Interviewer: A glutamate sits at the end of a strand, just before a short polar loop, on the Rpb8 subunit of a microsporidian RNA polymerase. That is the heart of our site, and the binder is a nanobody.

The target sequence is: MQILVDTFRLSAIDKDGKLYSNVSRAHMESTDSSLVLDYNSVLCKLESGHTVEIRILKGFNDNIECHYLMHGKVYCVDNKGSRTILKASFGGLLLIIDSPREKINSIRDKDEITLALTFM

The starting nanobody is: QVQLQESGGGLVQAGGSLRLSCAASGRSISTLTLGWYRQAPGKERELVATIFIAGDTDYADSVRGRFTIARDNAKNTVYLQMNSLNPEDTAVYYCNAREPVTLDRPSRYYWGQGTQVTVSS

Predicted complex (target, then binder):
């Protein structure tokens, strides 16, 4: 079940420096959403100006055509008015999304999720 | 902490052109996602154009090819050039700025007061 599908533009990578040599932190913006994502920089090569399709699906799913995929768990869903902050961890790699509430209204704390990235 | 002030609205004949300006203060627009929205009477506010932090742009289908969003970081100003205007473009136009989400805080949104654009036939 798809929770979110959106197209994001990278605005920065590692703007506050790197904490780990094989992990990068991407900052991305869509027309109505904003996110921060930690990812394995050996396996995934992102550049500023990239356009990335991001899909979030409920449950673990390995049968998705994409360029980069992670399985993780939601640890925070914070609804504030018309917006929701979603936080998830993929074995310690973080995802934080600020999105319209209606785009992610079926997700709960502790849900298992699949994150899939498709470049271009 | 970001203040937005629109200008450049008014009355224009169909087929004409108009340029809207949005002057920002309090923070550099180079770190913000910027957009123009419009709201016609009796309709919901709709996104017209976006310019992202990296400089790429996106447009609503109804204005693509006719409107151009641009920014001037030195003047801390974002523009909407509107060409080939028709009466259906009549609306109040709003400038918007969005601060990106961080690990510690949600995105913040800032809105201008709006400027009226009226296109006569």
């Amino acid at each position: 079940m798809q929770i979110l599908v959106d197209t994001f533009r990278l605005s920065a990578i590692d703007k506050d420096g790197k904490l780990y040599s094989n992990v990068s932190r991407a900052h991305m913006e869509s027309t109505d959403s904003s996110l921060v994502l930690d990812y394995n920089s050996v396996l995934c090569k992102l550049e500023s100006g990239h356009t990335v399709e991001i899909r979030i699906l409920k449950g673990f799913n390995d049968n998705i055509e994409c360029h980069y995929l992670m399985h993780g768990k939601v640890y925070c869903v914070d609804n504030k008015g018309s917006r929701t902050i979603l936080k998830a961890s993929f074995g310690g790699l973080l995802l934080i999304i600020d999105s319209p509430r209606e785009k992610i209204n079926s997700i709960r704390d502790k849900d298992e999720i699949t994150l899939a990235l498709t470049f271009m | 902490q970001v203040q937005l002030q629109e200008s450049g609205g008014g009355l224009v004949q169909a087929g004409g052109s108009l340029r809207l300006s949005c002057a920002a203060s309090g923070r550099s627009i180079s770190t913000l996602t910027l957009g123009w929205y419009r709201q016609a009477p009796g309709k919901e506010r709709e996104l017209v154009a976006t310019i992202f932090i990296a400089g790429d742009t996106d447009y609503a289908d109804s204005v693509r090819g006719r409107f151009t969003i641009a920014r001037d970081n030195a003047k801390n100003t974002v523009y909407l050039q509107m060409n080939s205007l028709n009466p259906e473009d009549t609306a109040v136009y709003y400038c918007n700025a969005r601060e990106p989400v961080t690990l510690d805080r949600p995105s913040r949104y800032y809105w201008g007061q709006g400027t009226q654009v009226t296109v006569s036939s």

How do they meet?

Designer: The structures here are models, and every effect on binding is predicted from them, not measured. Numbering is sequential along each chain, with no antibody scheme. The glutamate is the target's E29, and it forms a salt bridge with the binder's R98. The binder's CDR2 lies against the target's R9, S11 and the loop around T31, while CDR3 stretches across the strands toward I96 and R83.

Interviewer: What happens in the first round, with D56E/L103S in CDR2 and CDR3?

Designer: The modelled interaction gets weaker, so the start remains the incumbent. E56 keeps the aspartate's salt bridge to the target's R9 and adds a hydrogen bond to T51. But L103 rests on the target's R25 and I96, which the small, polar serine only grazes. Lost hydrophobic contact is a plausible cause, though the substitutions aren't separated.

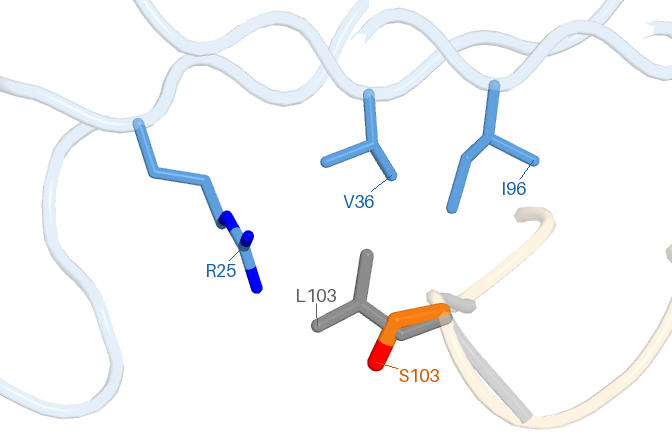
L103S near the target's R25, V36 and I96, with the old side chain gray, the new one orange and target residues blue, as in every close-up. Only one of the repeated predictions is pictured each time, with dashes for its possible hydrogen bonds; a bond that most other predictions lack is treated as absent in the text.

Interviewer: And A54S/D58Y/S107A?

Designer: That is expected to be a stronger binder, and it becomes the incumbent. In CDR2, D58 hardly reaches the target, whereas the tyrosine ring settles against the target's T31. In CDR3, A107 keeps its backbone hydrogen bond to the target's D98 and also presses against that residue. Position 54 stays marginal. Closer packing may explain the gain, but no single substitution can claim it.

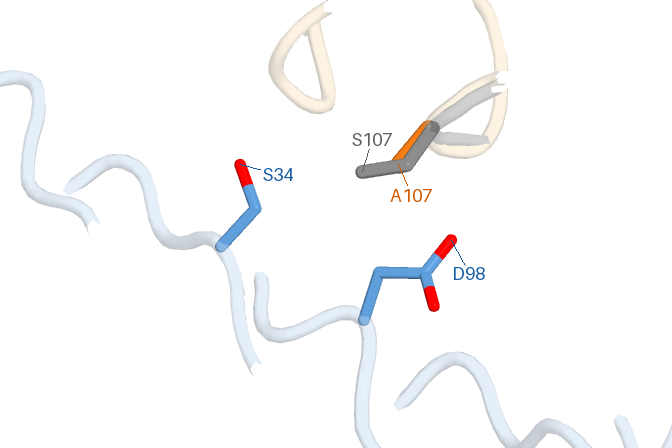
S107A beside the target's S34 and D98.

Interviewer: What about F52H/L103F, one in each of those loops?

Designer: The modelled interaction gets much weaker, and no reliable binding arrangement emerges. In the incumbent, F52 covers the target's R9, E29, S30 and T31. Histidine is smaller and more polar, while phenylalanine at 103 needs more room than leucine beside the target's R25 and I96. Either could be responsible.

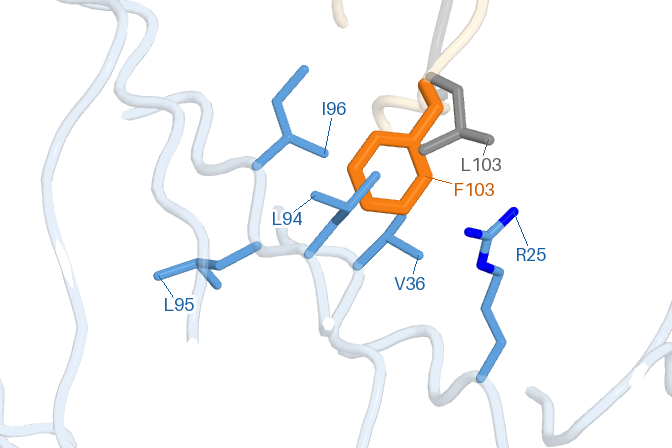
L103F among the target's R25, V36, L94 and I96.

Interviewer: How does P100R fare, in CDR3?

Designer: It is expected to be a far weaker binder. The proline simply leans on the target's E29. Arginine makes a salt bridge there, hydrogen bonds to S11 and lies against H27, while the binder's A107 loses its packing on the target's D98. Those mostly attractive contacts don't explain the drop. Perhaps a long cation so near the binder's R98 strains the loop.

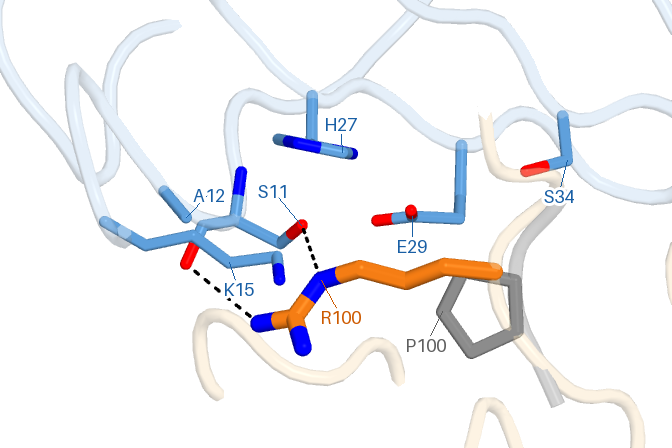
P100R near the target's S11, H27 and E29.

Interviewer: Further along CDR3, what does Y109F do?

Designer: The modelled interaction gets stronger, and F109 is carried forward. Tyrosine both hydrogen bonds to the target's R83 and packs against it, while phenylalanine keeps only the packing. An aromatic ring suits an arginine's flat, charged end, and I infer that the hydroxyl costs more in lost hydration or fit than its bond repays.

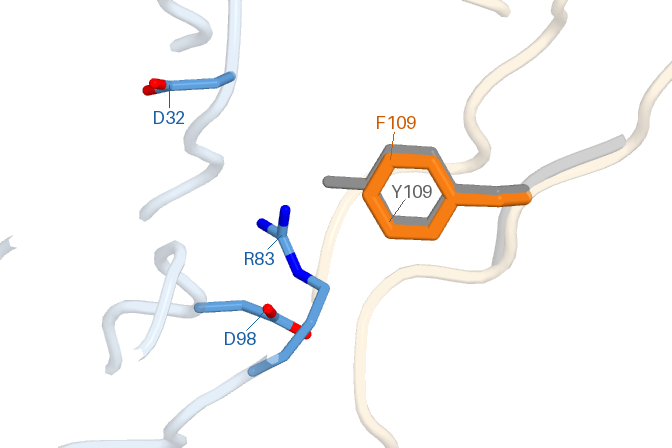
Y109F with the target's D32, R83 and D98.

Interviewer: Then D56G/R98G, in CDR2 and CDR3?

Designer: This variant is expected to be a much weaker binder, with no dependable placement on the target. The glycines remove D56's salt bridge to the target's R9, R98's bridge to E29, and R98's hydrogen bonds to the backbone of S30, T31 and S33. These probably anchor the nanobody, although their shares can't be told apart here.

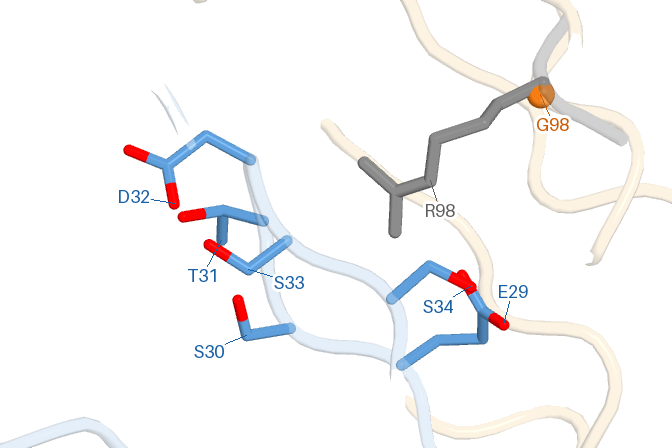
R98G overlaid on the incumbent's pose, by the target's E29 through S34.

Interviewer: Where does Y58V/T102A leave us?

Designer: The modelled interaction gets far weaker, so the incumbent stands. Valine still meets the target's T31, though with less surface than tyrosine. In CDR3, T102 brushes the target's V36 and I96, and alanine brushes only I96. Such modest contact changes don't account for so large a loss.

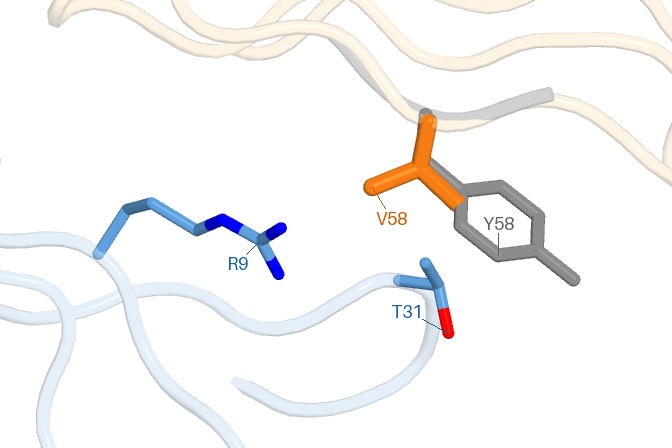
Y58V next to the target's R9 and T31.

Interviewer: What comes of S54L/P106Y, in CDR2 and CDR3?

Designer: The modelled interaction stays about the same, and neither is kept. Leucine reaches the target's S11 and S48, where serine only skims R9 and L10. Tyrosine retains the proline's contact with the target's I85, adds K80 and hydrogen bonds to D78. These positions seem to have room for bulk without profiting from it, unless opposing effects cancel.

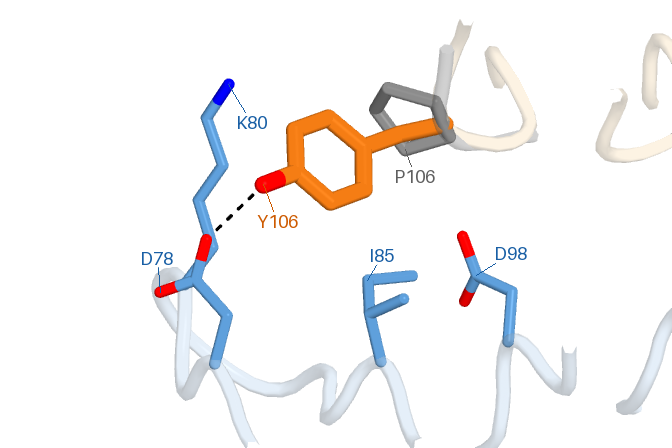
P106Y with the target's D78, K80 and I85.

Interviewer: And S54T by itself?

Designer: It is expected to bind about as well as the incumbent, which keeps its serine. Threonine retains a hydroxyl and adds a methyl group, gaining contact with the target's S11. That suggests a little extra packing at this edge is worth little.

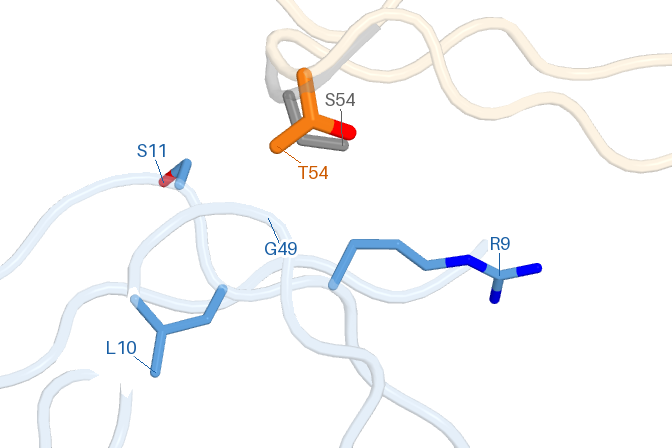
S54T near the target's R9, L10, S11 and G49.

Interviewer: Staying in CDR2, what about D56Y?

Designer: A weaker binder is expected, so D56 stays. Tyrosine still lies against the target's R9 but cannot form the salt bridge. With only one substitution in play, this is good reason to think that the negative charge matters and a ring doesn't replace it.

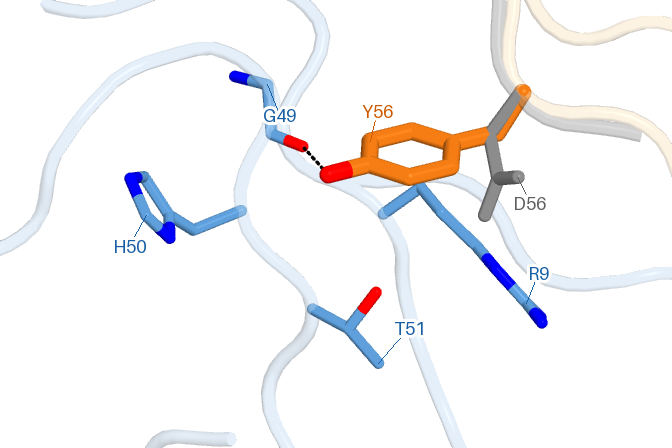
D56Y beside the target's R9, G49 and T51.

Interviewer: How about R98H/A107H/F109E, all in CDR3?

Designer: The modelled interaction gets much weaker, and the complex has no convincing arrangement. Histidine lacks R98's reach and reliable charge for gripping the target's E29 and the adjoining loop. H107 puts bulk where alanine sits close to the target's D98. E109 could in principle pair with the target's R83, but gives up the ring. Any of them might contribute.

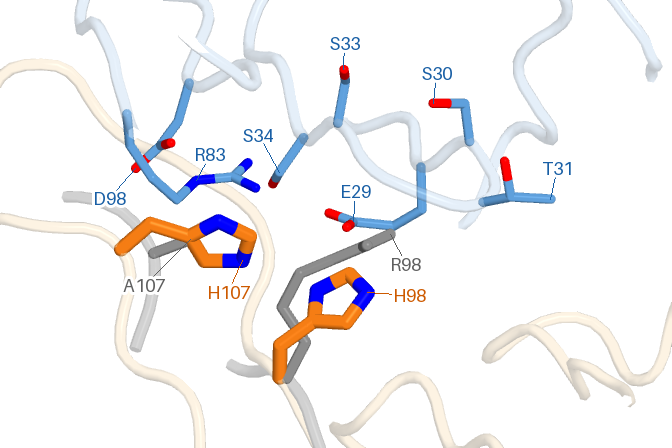
R98H and A107H overlaid on the incumbent's pose, with the target's E29, S30, T31, R83 and D98.

Interviewer: Back in CDR2, what does F52Y give?

Designer: It is expected to be a far weaker binder, again without a trustworthy pose. The only addition is a hydroxyl, on a ring that sits against the target's R9, E29, S30 and T31. My inference is that phenylalanine fits that space closely, leaving no good place for a polar tip.

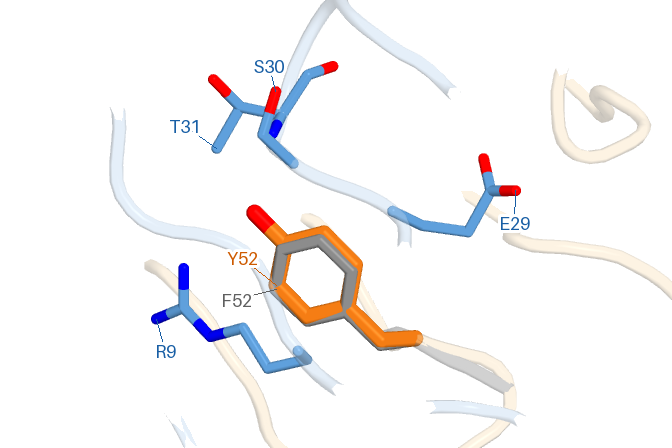
F52Y overlaid on the incumbent's pose, among the target's R9, E29, S30 and T31.

Interviewer: And T50Q/P100G, in CDR2 and CDR3?

Designer: Here the modelled interaction gets stronger, giving a new incumbent. T50 scarcely reaches the target's T31, but the longer glutamine packs against it and hydrogen bonds to its backbone. Glycine gives up most of the proline's contact with the target's E29, and the binder's R98 loses its bond to the backbone of S33. The glutamine's reach may be what helps, or glycine may let CDR3 relax. This round can't distinguish them.

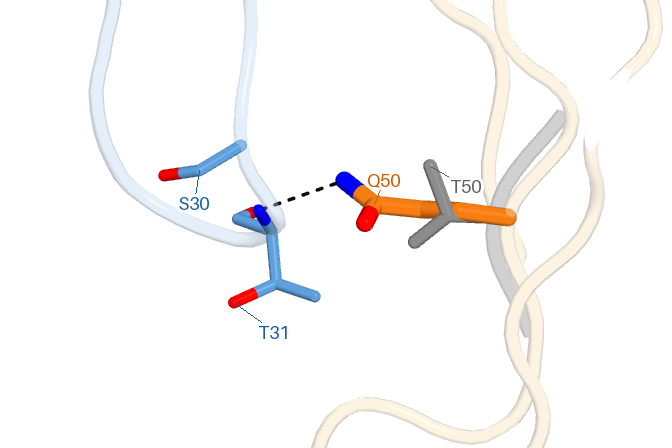
T50Q by the target's S30 and T31.

Interviewer: What if A107S restores the starting residue?

Designer: The modelled interaction is essentially unchanged, and alanine stays. The backbone hydrogen bond to the target's D98 persists, and serine trades packing for a side-chain hydrogen bond to it. Either small residue seems to serve, which hints that the earlier gain from A54S/D58Y/S107A came from CDR2, though the background has since changed.

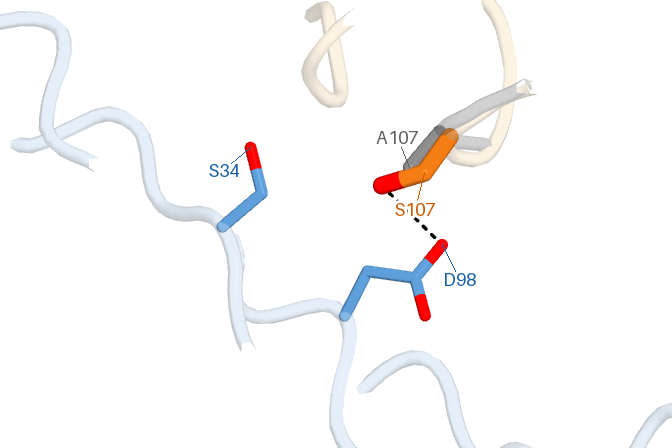
A107S with the target's S34 and D98.

Interviewer: What does T102V do in the middle of CDR3?

Designer: That is expected to be a much weaker binder. Threonine only grazes the target and valine has no lasting contact, but the neighbours shift. The binder's R98 loses its salt bridge to E29 and picks up hydrogen bonds to the target's S33 and S34. The binder's V101 loses its backbone bond to S34 and its contact with D98, while gaining V36. Threonine's hydroxyl may hold the loop in shape, which would also fit the loss with Y58V/T102A.

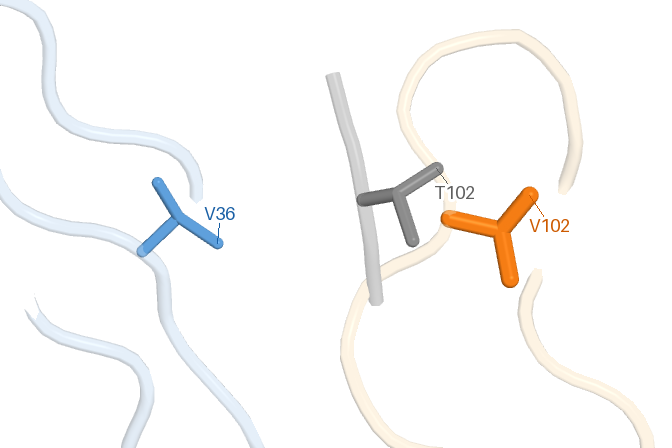
T102V near the target's V36.

Interviewer: And F52I/S54N, both in CDR2?

Designer: The modelled interaction gets weaker, so neither is adopted. Isoleucine keeps contact with the target's R9 but loses E29, S30 and T31. Asparagine hydrogen bonds to the backbone of the target's L10, which serine only brushes. Since position 54 has looked tolerant, the missing flat ring is the likelier cause.

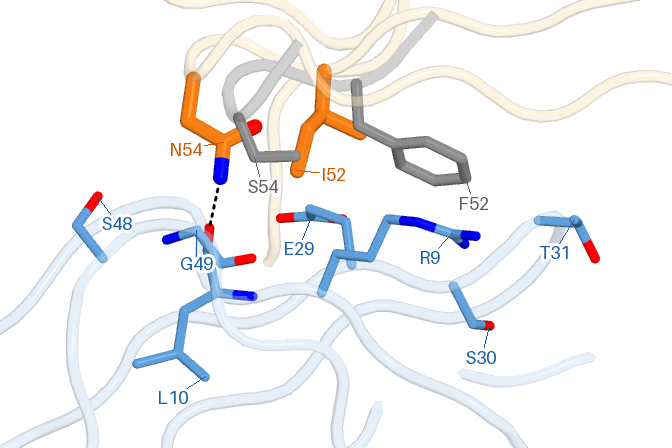
F52I and S54N with the target's R9, L10, E29, S30 and T31.

Interviewer: Which design is best overall?

Designer: The incumbent carrying T50Q/A54S/D58Y/P100G/S107A/Y109F. It is expected to be a far stronger binder than the start, and its interface is modelled with confidence.

Its sequence is: QVQLQESGGGLVQAGGSLRLSCAASGRSISTLTLGWYRQAPGKERELVAQIFISGDTYYADSVRGRFTIARDNAKNTVYLQMNSLNPEDTAVYYCNAREGVTLDRPARFYWGQGTQVTVSS

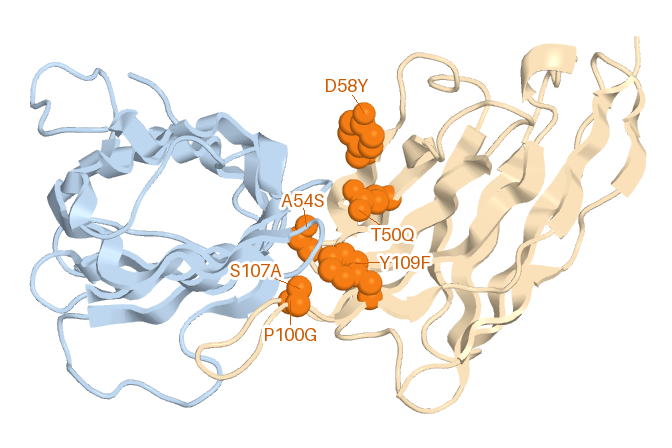
The whole final complex, with the target pale blue, the binder pale orange and side chains that differ from the start as orange spheres.

Interviewer: So what does this target want from a binder?

Designer: The predictions favor complementary charges on either side of a plain aromatic ring. An arginine at binder position 98 holds the target's E29 and loop backbone, an acid at 56 pairs with the target's R9, and F52 lies across both target residues. The binder's Q50 and Y58 join its framework L47 around the target's T31, though each arrived with other substitutions.

Along CDR3, they favor keeping V101's backbone bond to the target's S34, threonine at 102, probably leucine at 103 against I96, a small residue at 107, and phenylalanine at 109 against R83. Positions 54 and 106 look more forgiving.

They disfavor arginine at 100, removing the charge at 56, and adding a hydroxyl at 52 or taking one away at 102. Extra contacts alone are a poor guide here, and a residue that hardly meets the target may still hold its neighbours in place.